The target was a MoaD family protein from Archaea: MTSIVFRTFGNISAITKQNQMSMEFEGCTAEDFLNKLIEEFGEDMKKILFPGGSLSDLIFILINGRNIEGLEGLETKIKDGDTVSVLPMTAGG

The starting binder was a nanobody, numbered sequentially along its chain: DVQLQESGGGLVQAGGSLRLSCAASGSISDDAAFGWWRQAPGKEREFVARILLTGRTVLADSVKGRFTISIDSAENTLALQMNRLKPEDTAVYYCFAAQEGLYWGQGTQVTVSS

Computed backbone of the complex, before any changes:
């Protein structure tokens, strides 16, 4: 179990109904965390994250402020106490 | 804080070209992601293009083959080359950046006449 702080934005916050929450998940990668989000929040979350079966290019994932695009992508390791932010590219700020 | 300023919009006839620029200033992260959205009158904003940190570009299907996105790292500017413009491309074009938060410019008007 990996324990993190999940920060939400835009339409993801509309699904979670919170801007920030503590979460635990099995595994250690960004992909494992996203699978947990789908498990917890269902199809609406899946459609935002994986609209074509792969991670949407309109979703930015930051681990302690670092964009996984500059790390190992979905294989990027997450540690206990990390802050994970999921930012959808939606209209409005 | 990040400030984004678009330029290069204007009126152009169908089939023409425009090049938009977006100057970014302020506290810009090395991990910031940049792109373009647009909003036509009476419609919601729609995605146009972005460039990933890997250098890969993503374009909306409606603009593939016509638009090209690039970054000039020396000038800290994002560019959108728009070729073979159609009246349907008429919109306010917004530059965006994503880091801790989402940042938008004020927009630049592109009008394509038939």
């Amino acid at each position: 179990m990996t324990s993190i702080v999940f920060r939400t934005f835009g339409n993801i916050s509309a699904i979670t109904k919170q801007n920030q929450m503590s979460m635990e998940f099995e595994g250690c990668t960004a992909e494992d965390f996203l699978n947990k989000l789908i498990e917890e929040f269902g199809e609406d979350m899946k459609k935002i994250l994986f609209p074509g079966g792969s991670l949407s290019d309109l979703i930015f994932i930051l681990i302690n402020g670092r964009n996984i695009e500059g790390l190992e992508g979905l294989e990027t390791k997450i540690k206990d106490g990390d802050t994970v932010s999921v930012l959808p590219m939606t209209a409005g700020g | 804080d990040v400030q984004l300023q678009e330029s290069g919009g204007g009126l152009v006839q169908a089939g023409g070209s425009l090049r938009l620029s977006c100057a970014a200033s302020g506290s810009i992260s090395d991990d910031a992601a940049f792109g373009w959205w647009r909003q036509a009158p009476g419609k919601e904003r729609e995605f146009v293009a972005r460039i990933l940190l890997t250098g890969r570009t993503v374009l909306a299907d409606s603009v593939k083959g016509r638009f090209t996105i690039s970054i000039d790292s020396a000038e800290n500017t994002l560019a959108l080359q728009m070729n073979r413009l159609k009246p349907e491309d008429t919109a306010v074009y917004y530059c965006f950046a994503a880091q801790e938060g989402l940042y938008w410019g004020q927009g630049t008007q592109v009008t394509v006449s038939s």

No experiment stands behind the structures or binding outcomes described here; all are predictions.

The first candidate carried A33P in the binder's CDR1, where Ala33 rested against the target's Phe60. Against its parent, the starting nanobody, this variant lost on predicted affinity. It could not be placed on the target with confidence, so there were no new contacts to explain the loss. Proline restricts the backbone, and that may have been awkward in this particular sequence context. Ala33 was kept.

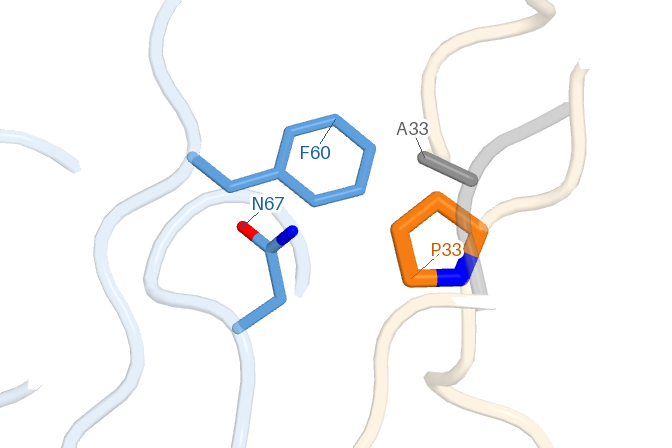
The A33P site, with the old side chain in gray, the new one in orange, and target residues Phe60 and Asn67 in blue. The close-ups each come from a single predicted structure, whose polar contacts are dashed; a bond that most other predictions lack is treated as absent in the text.

The next candidate combined L52I/F96Q. In the parent, Leu52 of CDR2 touched the target's Glu69, while Phe96 of CDR3 lay against the target's Phe60 and Met89. Together, the substitutions were predicted to favor complex formation. Ile52 reached Phe60 as well as Glu69, and Gln96 left Phe60, stayed on Met89 and hydrogen-bonded to the backbone of target Thr90. These gains may have outweighed losses nearby: binder Asp31 gave up a backbone hydrogen bond to target Asn67, and binder Leu53 lost its packing on Asn67 and its backbone hydrogen bond to Glu69. This comparison could not credit either substitution alone, and both passed into the new parent.

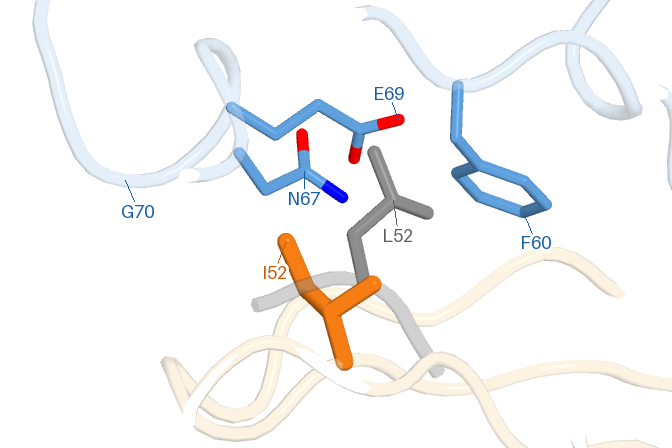
L52I, with the old binder laid onto the new pose beside target Phe60, Asn67, Glu69 and Gly70.

R50M/A98L also changed CDR2 and CDR3 together. The binder's Arg50 made a salt bridge with target Glu69, hydrogen-bonded to the backbone of target Asp57 and lay across Phe60 and Met89, while its Ala98 touched target Leu87. In the model, this mutant looked like a large step backward. Met50 retained the packing but neither polar interaction, and Leu98 contacted Phe60, Leu87 and Met89. The added hydrophobic contact apparently could not replace arginine's polar bonds, although crowding by leucine might also have contributed. Neither substitution was kept.

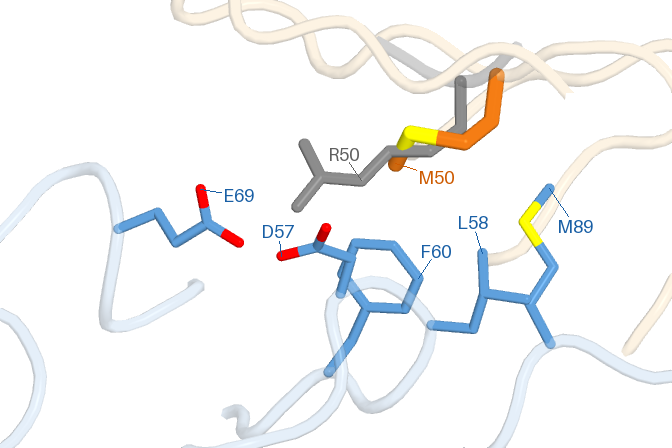
R50M among target residues Asp57, Leu58, Phe60, Glu69 and Met89.

F34L altered a CDR1 phenylalanine that only grazed the target's Met89. With this substitution in the binder, the complex was expected to be about as stable as before. Leu34 made the same marginal contact, suggesting that the interface drew little from either side chain. The parent retained Phe34.

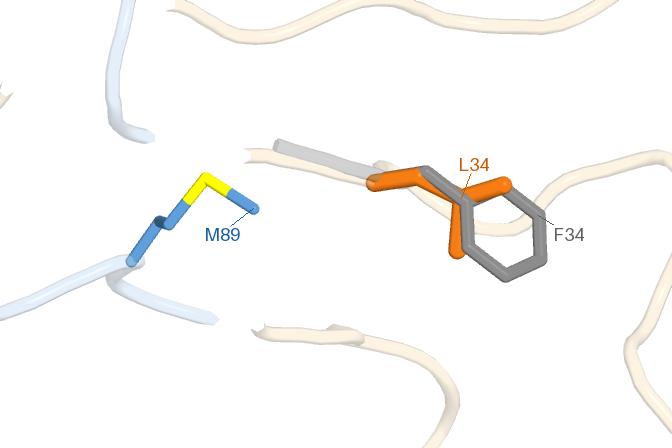
F34L shown with the target's Met89.

D31W put a large aromatic residue in place of the binder's Asp31, which leaned on target Arg66. Modified in this way, the binder held roughly steady in computed affinity. Trp31 found no lasting partner, while binder Ala33 picked up contact with target Met89. The small loss and gain may have cancelled, or both may have mattered little. The substitution was not carried forward.

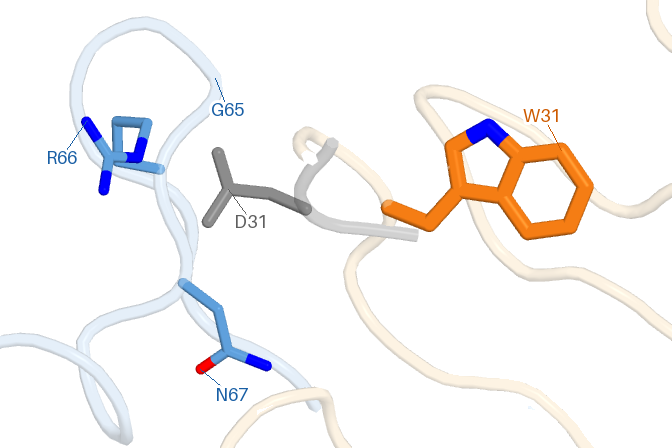
D31W near target residues Gly65, Arg66 and Asn67.

R50K exchanged one positive side chain for another where the binder's Arg50 engaged the target's Asp57 backbone, Phe60, Met89 and Glu69. The predicted grip of this variant on the target loosened sharply. Lys50 kept the hydrogen bond and the Met89 contact but lost Phe60 and the Glu69 salt bridge. New contacts from binder Ala98 to target Phe60 and from binder Glu100 to target Leu62 did not compensate. Charge alone thus seemed insufficient: arginine's longer reach and flat guanidinium group probably let it serve several partners at once, as neither lysine nor methionine did. Arg50 stayed.

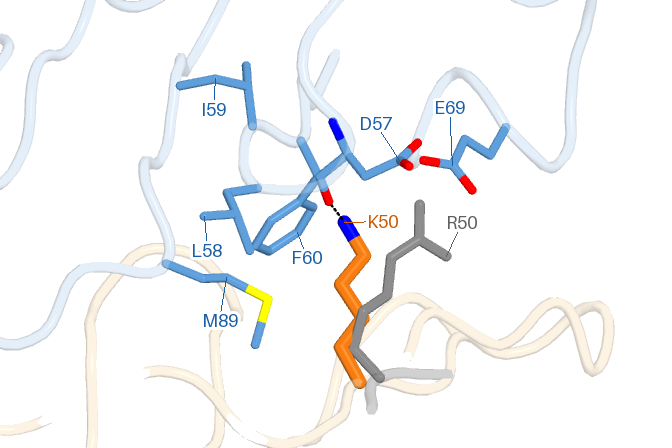
R50K with target residues including Asp57, Phe60, Glu69 and Met89.

E100W replaced a CDR3 glutamate that formed a salt bridge with the target's Arg7 and touched its Phe9. Against the parent, this variant won on predicted affinity. Trp100 spread over the target's Arg7, Phe9, Ser85 and Leu87, and binder Leu102 gained contact with Phe9. An exposed salt bridge often contributes little because water competes for both charges, so covering this patch with a broad ring was plausibly the better trade. This candidate became the parent.

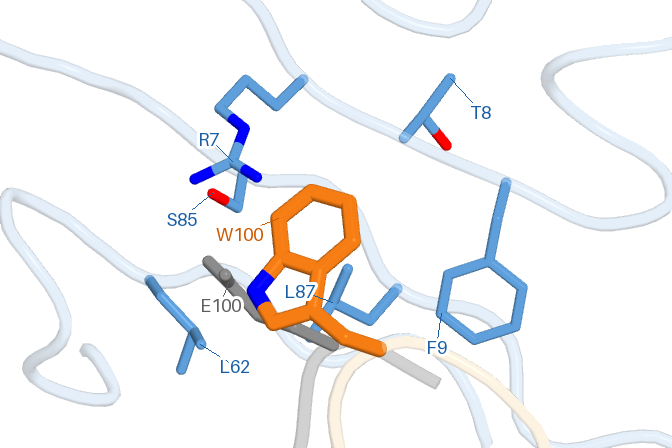
E100W with target residues including Arg7, Phe9, Ser85 and Leu87.

V58Q changed the CDR2 valine that sat against the target's Asp57. The substitution was predicted to strongly disfavor complex formation. No reliable binding arrangement emerged, leaving the cause uncertain. Valine is compact and suits an extended backbone, and a longer, polar glutamine may have disturbed the local fit. Val58 was retained.

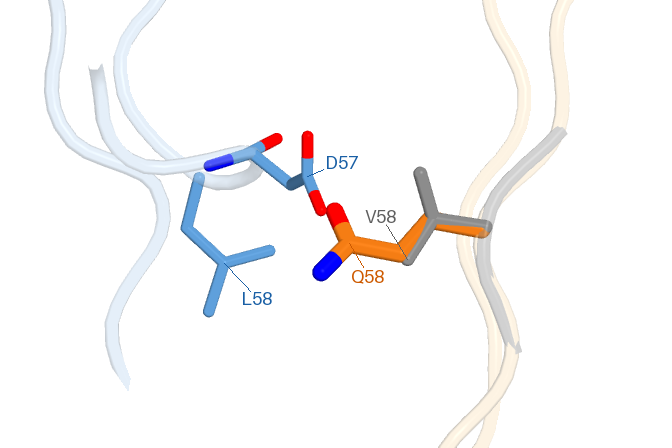
V58Q, with the variant laid onto the parent's pose beside target Asp57 and Leu58.

L102A shortened a CDR3 side chain that contacted the target's Phe9, Thr90 and Gly93. The mutant looked like a step backward in modelled binding. Ala102 only brushed Phe9 and no longer reached the other two residues. A methyl group was probably too small to fill the space between Phe9 and the target's C-terminal tail, and the parent kept Leu102.

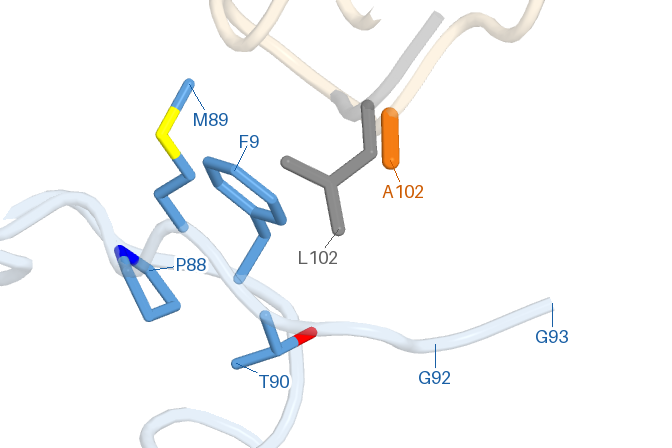
L102A with target Phe9 and C-terminal residues including Thr90 and Gly93.

A33P was then made in a parent that carried L52I/F96Q/E100W, where binder Ala33 still touched target Phe60. Once the binder acquired this substitution, the complex was predicted to be more stable. Pro33 contacted both Phe60 and target Met89, while binder Ala98 lost its contact with Met89. The compact ring may have fitted this hydrophobic patch while steadying CDR1. Since the same substitution had fared worse in the starting nanobody, its value apparently depended on the intervening changes, though which of them mattered was unresolved. Pro33 was carried forward.

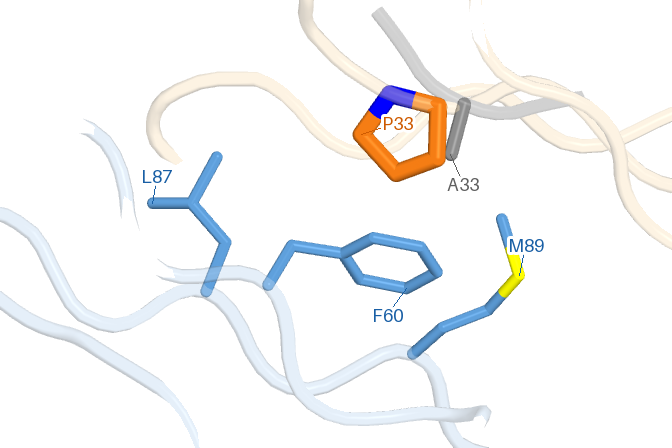
A33P beside target residues Phe60, Leu87 and Met89.

P33H/G35S enlarged two CDR1 residues: Pro33, which lay on the target's Phe60 and Met89, and Gly35, which scarcely reached Met89. Through this pair of substitutions, the binder's computed affinity fell steeply. The model gave no trustworthy pose from which to read contacts. Histidine may have been too bulky or polar for the patch, or serine may have crowded a site suited to glycine, but the effects could not be separated. Both were dropped.

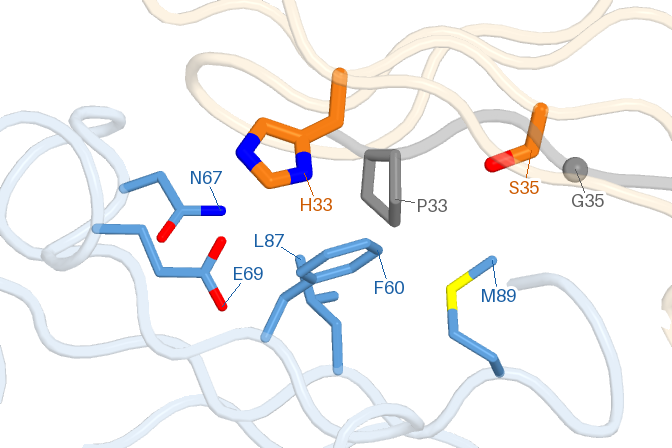
P33H/G35S with target Phe60, Asn67, Glu69, Leu87 and Met89.

L53R placed a positive charge in CDR2, where Leu53 by now had no consistent contact with the target. The variant's predicted grip loosened. Arg53 found no steady partner either, although binder Asp31 gained a salt bridge with target Arg66 and framework Trp37 met target Leu58. These contacts did not explain the decline, and Leu53 remained.

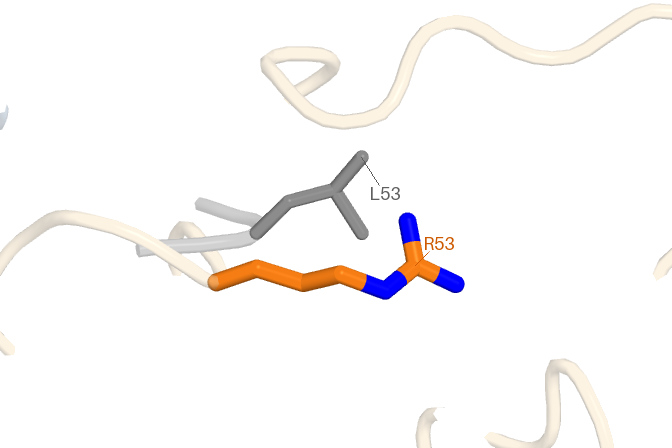
L53R, with no target residue close enough to be drawn.

I52L restored the original CDR2 residue where Ile52 contacted the target's Phe60, Asn67 and Glu69. Against the parent, this variant lost heavily on predicted affinity. It had no dependable pose on the target. Leucine and isoleucine differ only in where they branch, so shape was the likely issue, with branching near the backbone fitting better here. The reversion isolated position 52 and supported the importance of isoleucine, at least in this background. Ile52 was kept.

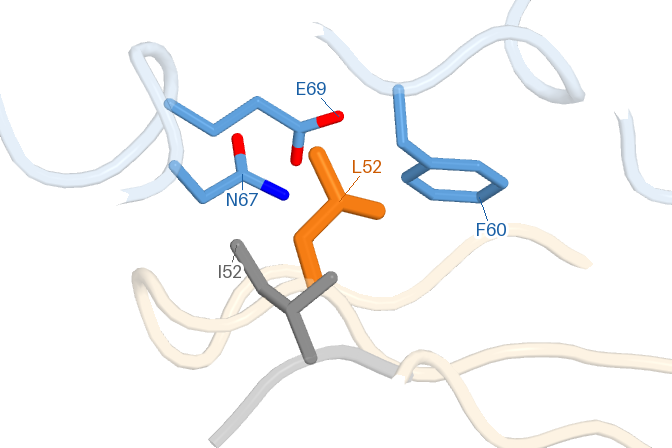
I52L, with the variant laid onto the parent's pose beside target Phe60, Asn67 and Glu69.

R56K altered a CDR2 arginine that formed salt bridges with the target's Asp57 and Glu69 and also rested against the latter. By prediction, it left complex formation essentially unaffected. Lys56 lost those bridges but hydrogen-bonded to Glu69 through its backbone, and binder Asp31 formed a salt bridge with target Arg66. The new interactions may have offset the old, or the original bridges may have been worth little. The parent kept Arg56.

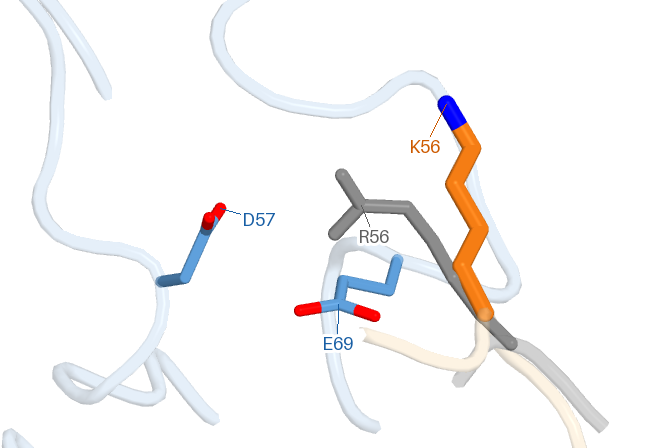
R56K with the target's Asp57 and Glu69.

T57A trimmed the binder's Thr57, a CDR2 residue without a persistent target contact. In the model, this mutant looked like a wash. Ala57 likewise stayed out of the interface, and the salt bridge between binder Asp31 and target Arg66 appeared again. The threonine side chain probably contributed little to binding, and the parent was left unchanged.

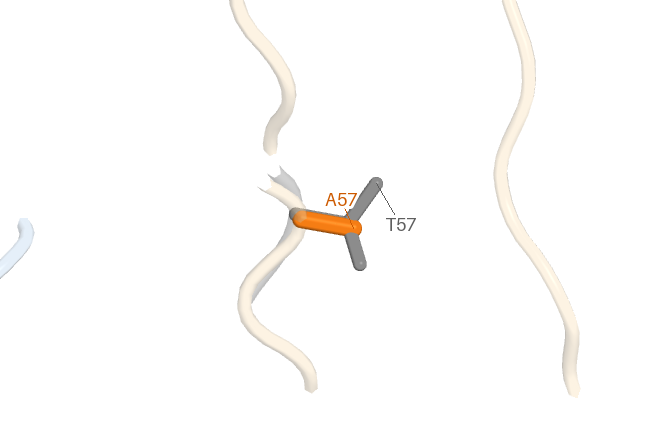
T57A, with no target residue near enough to appear.

L53R/R56K combined two substitutions previously made singly. The binder's Leu53 had no stable partner, whereas its Arg56 paired with the target's Asp57 and Glu69. With both substitutions, the complex was expected to be less stable. Arg53 remained unengaged, Lys56 only skimmed the two acidic residues, and binder Leu102 lost target Phe9, although the bridge from binder Asp31 to target Arg66 formed once more. Given the single substitutions, L53R was the likelier source of the decline. Neither was adopted.

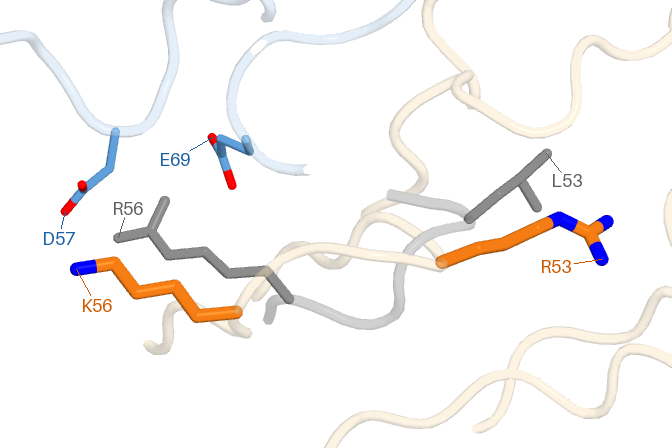
L53R/R56K shown with target Asp57 and Glu69.

The best design overall carried A33P/L52I/F96Q/E100W. Its interface was modelled with confidence, and it was predicted to bind far better than the starting nanobody.

Its sequence was: DVQLQESGGGLVQAGGSLRLSCAASGSISDDAPFGWWRQAPGKEREFVARIILTGRTVLADSVKGRFTISIDSAENTLALQMNRLKPEDTAVYYCQAAQWGLYWGQGTQVTVSS

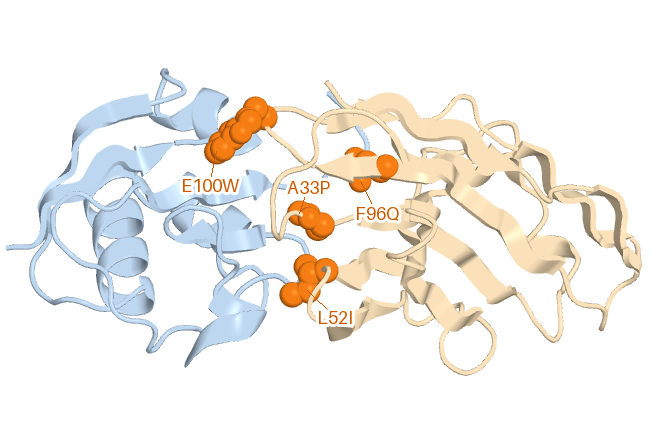
The whole final complex, with the target in pale blue, the binder in pale orange and the side chains that differ from the start as orange spheres.

Taken together, the predictions favored a binder that covered the target's hydrophobic Phe60 and Met89 with closely fitting side chains while satisfying the polar groups around them. On the binder, that meant arginine at 50, combining packing with bonds to Glu69 and the Asp57 backbone, and beta-branched isoleucine at 52. Proline suited position 33 once the other substitutions were present. Gln96 supplied a hydrogen bond to the target's Thr90 backbone, though it was never tested alone.

Around that center, the predictions favored a broad aromatic residue at binder position 100 over target Arg7, Ser85 and Leu87, a leucine-sized hydrophobe at 102 against target Phe9 and Thr90, and compact valine at 58 beside target Asp57. The binder's framework residues Trp37, Phe47 and Trp104 also lined the interface but were not varied. The substitutions tried singly at binder positions 31, 34, 56 and 57 made little difference. The changes to avoid, by prediction, were even conservative replacements of Arg50 or Ile52, glutamine at 58, alanine at 102, arginine at 53, and histidine at 33 together with serine at 35.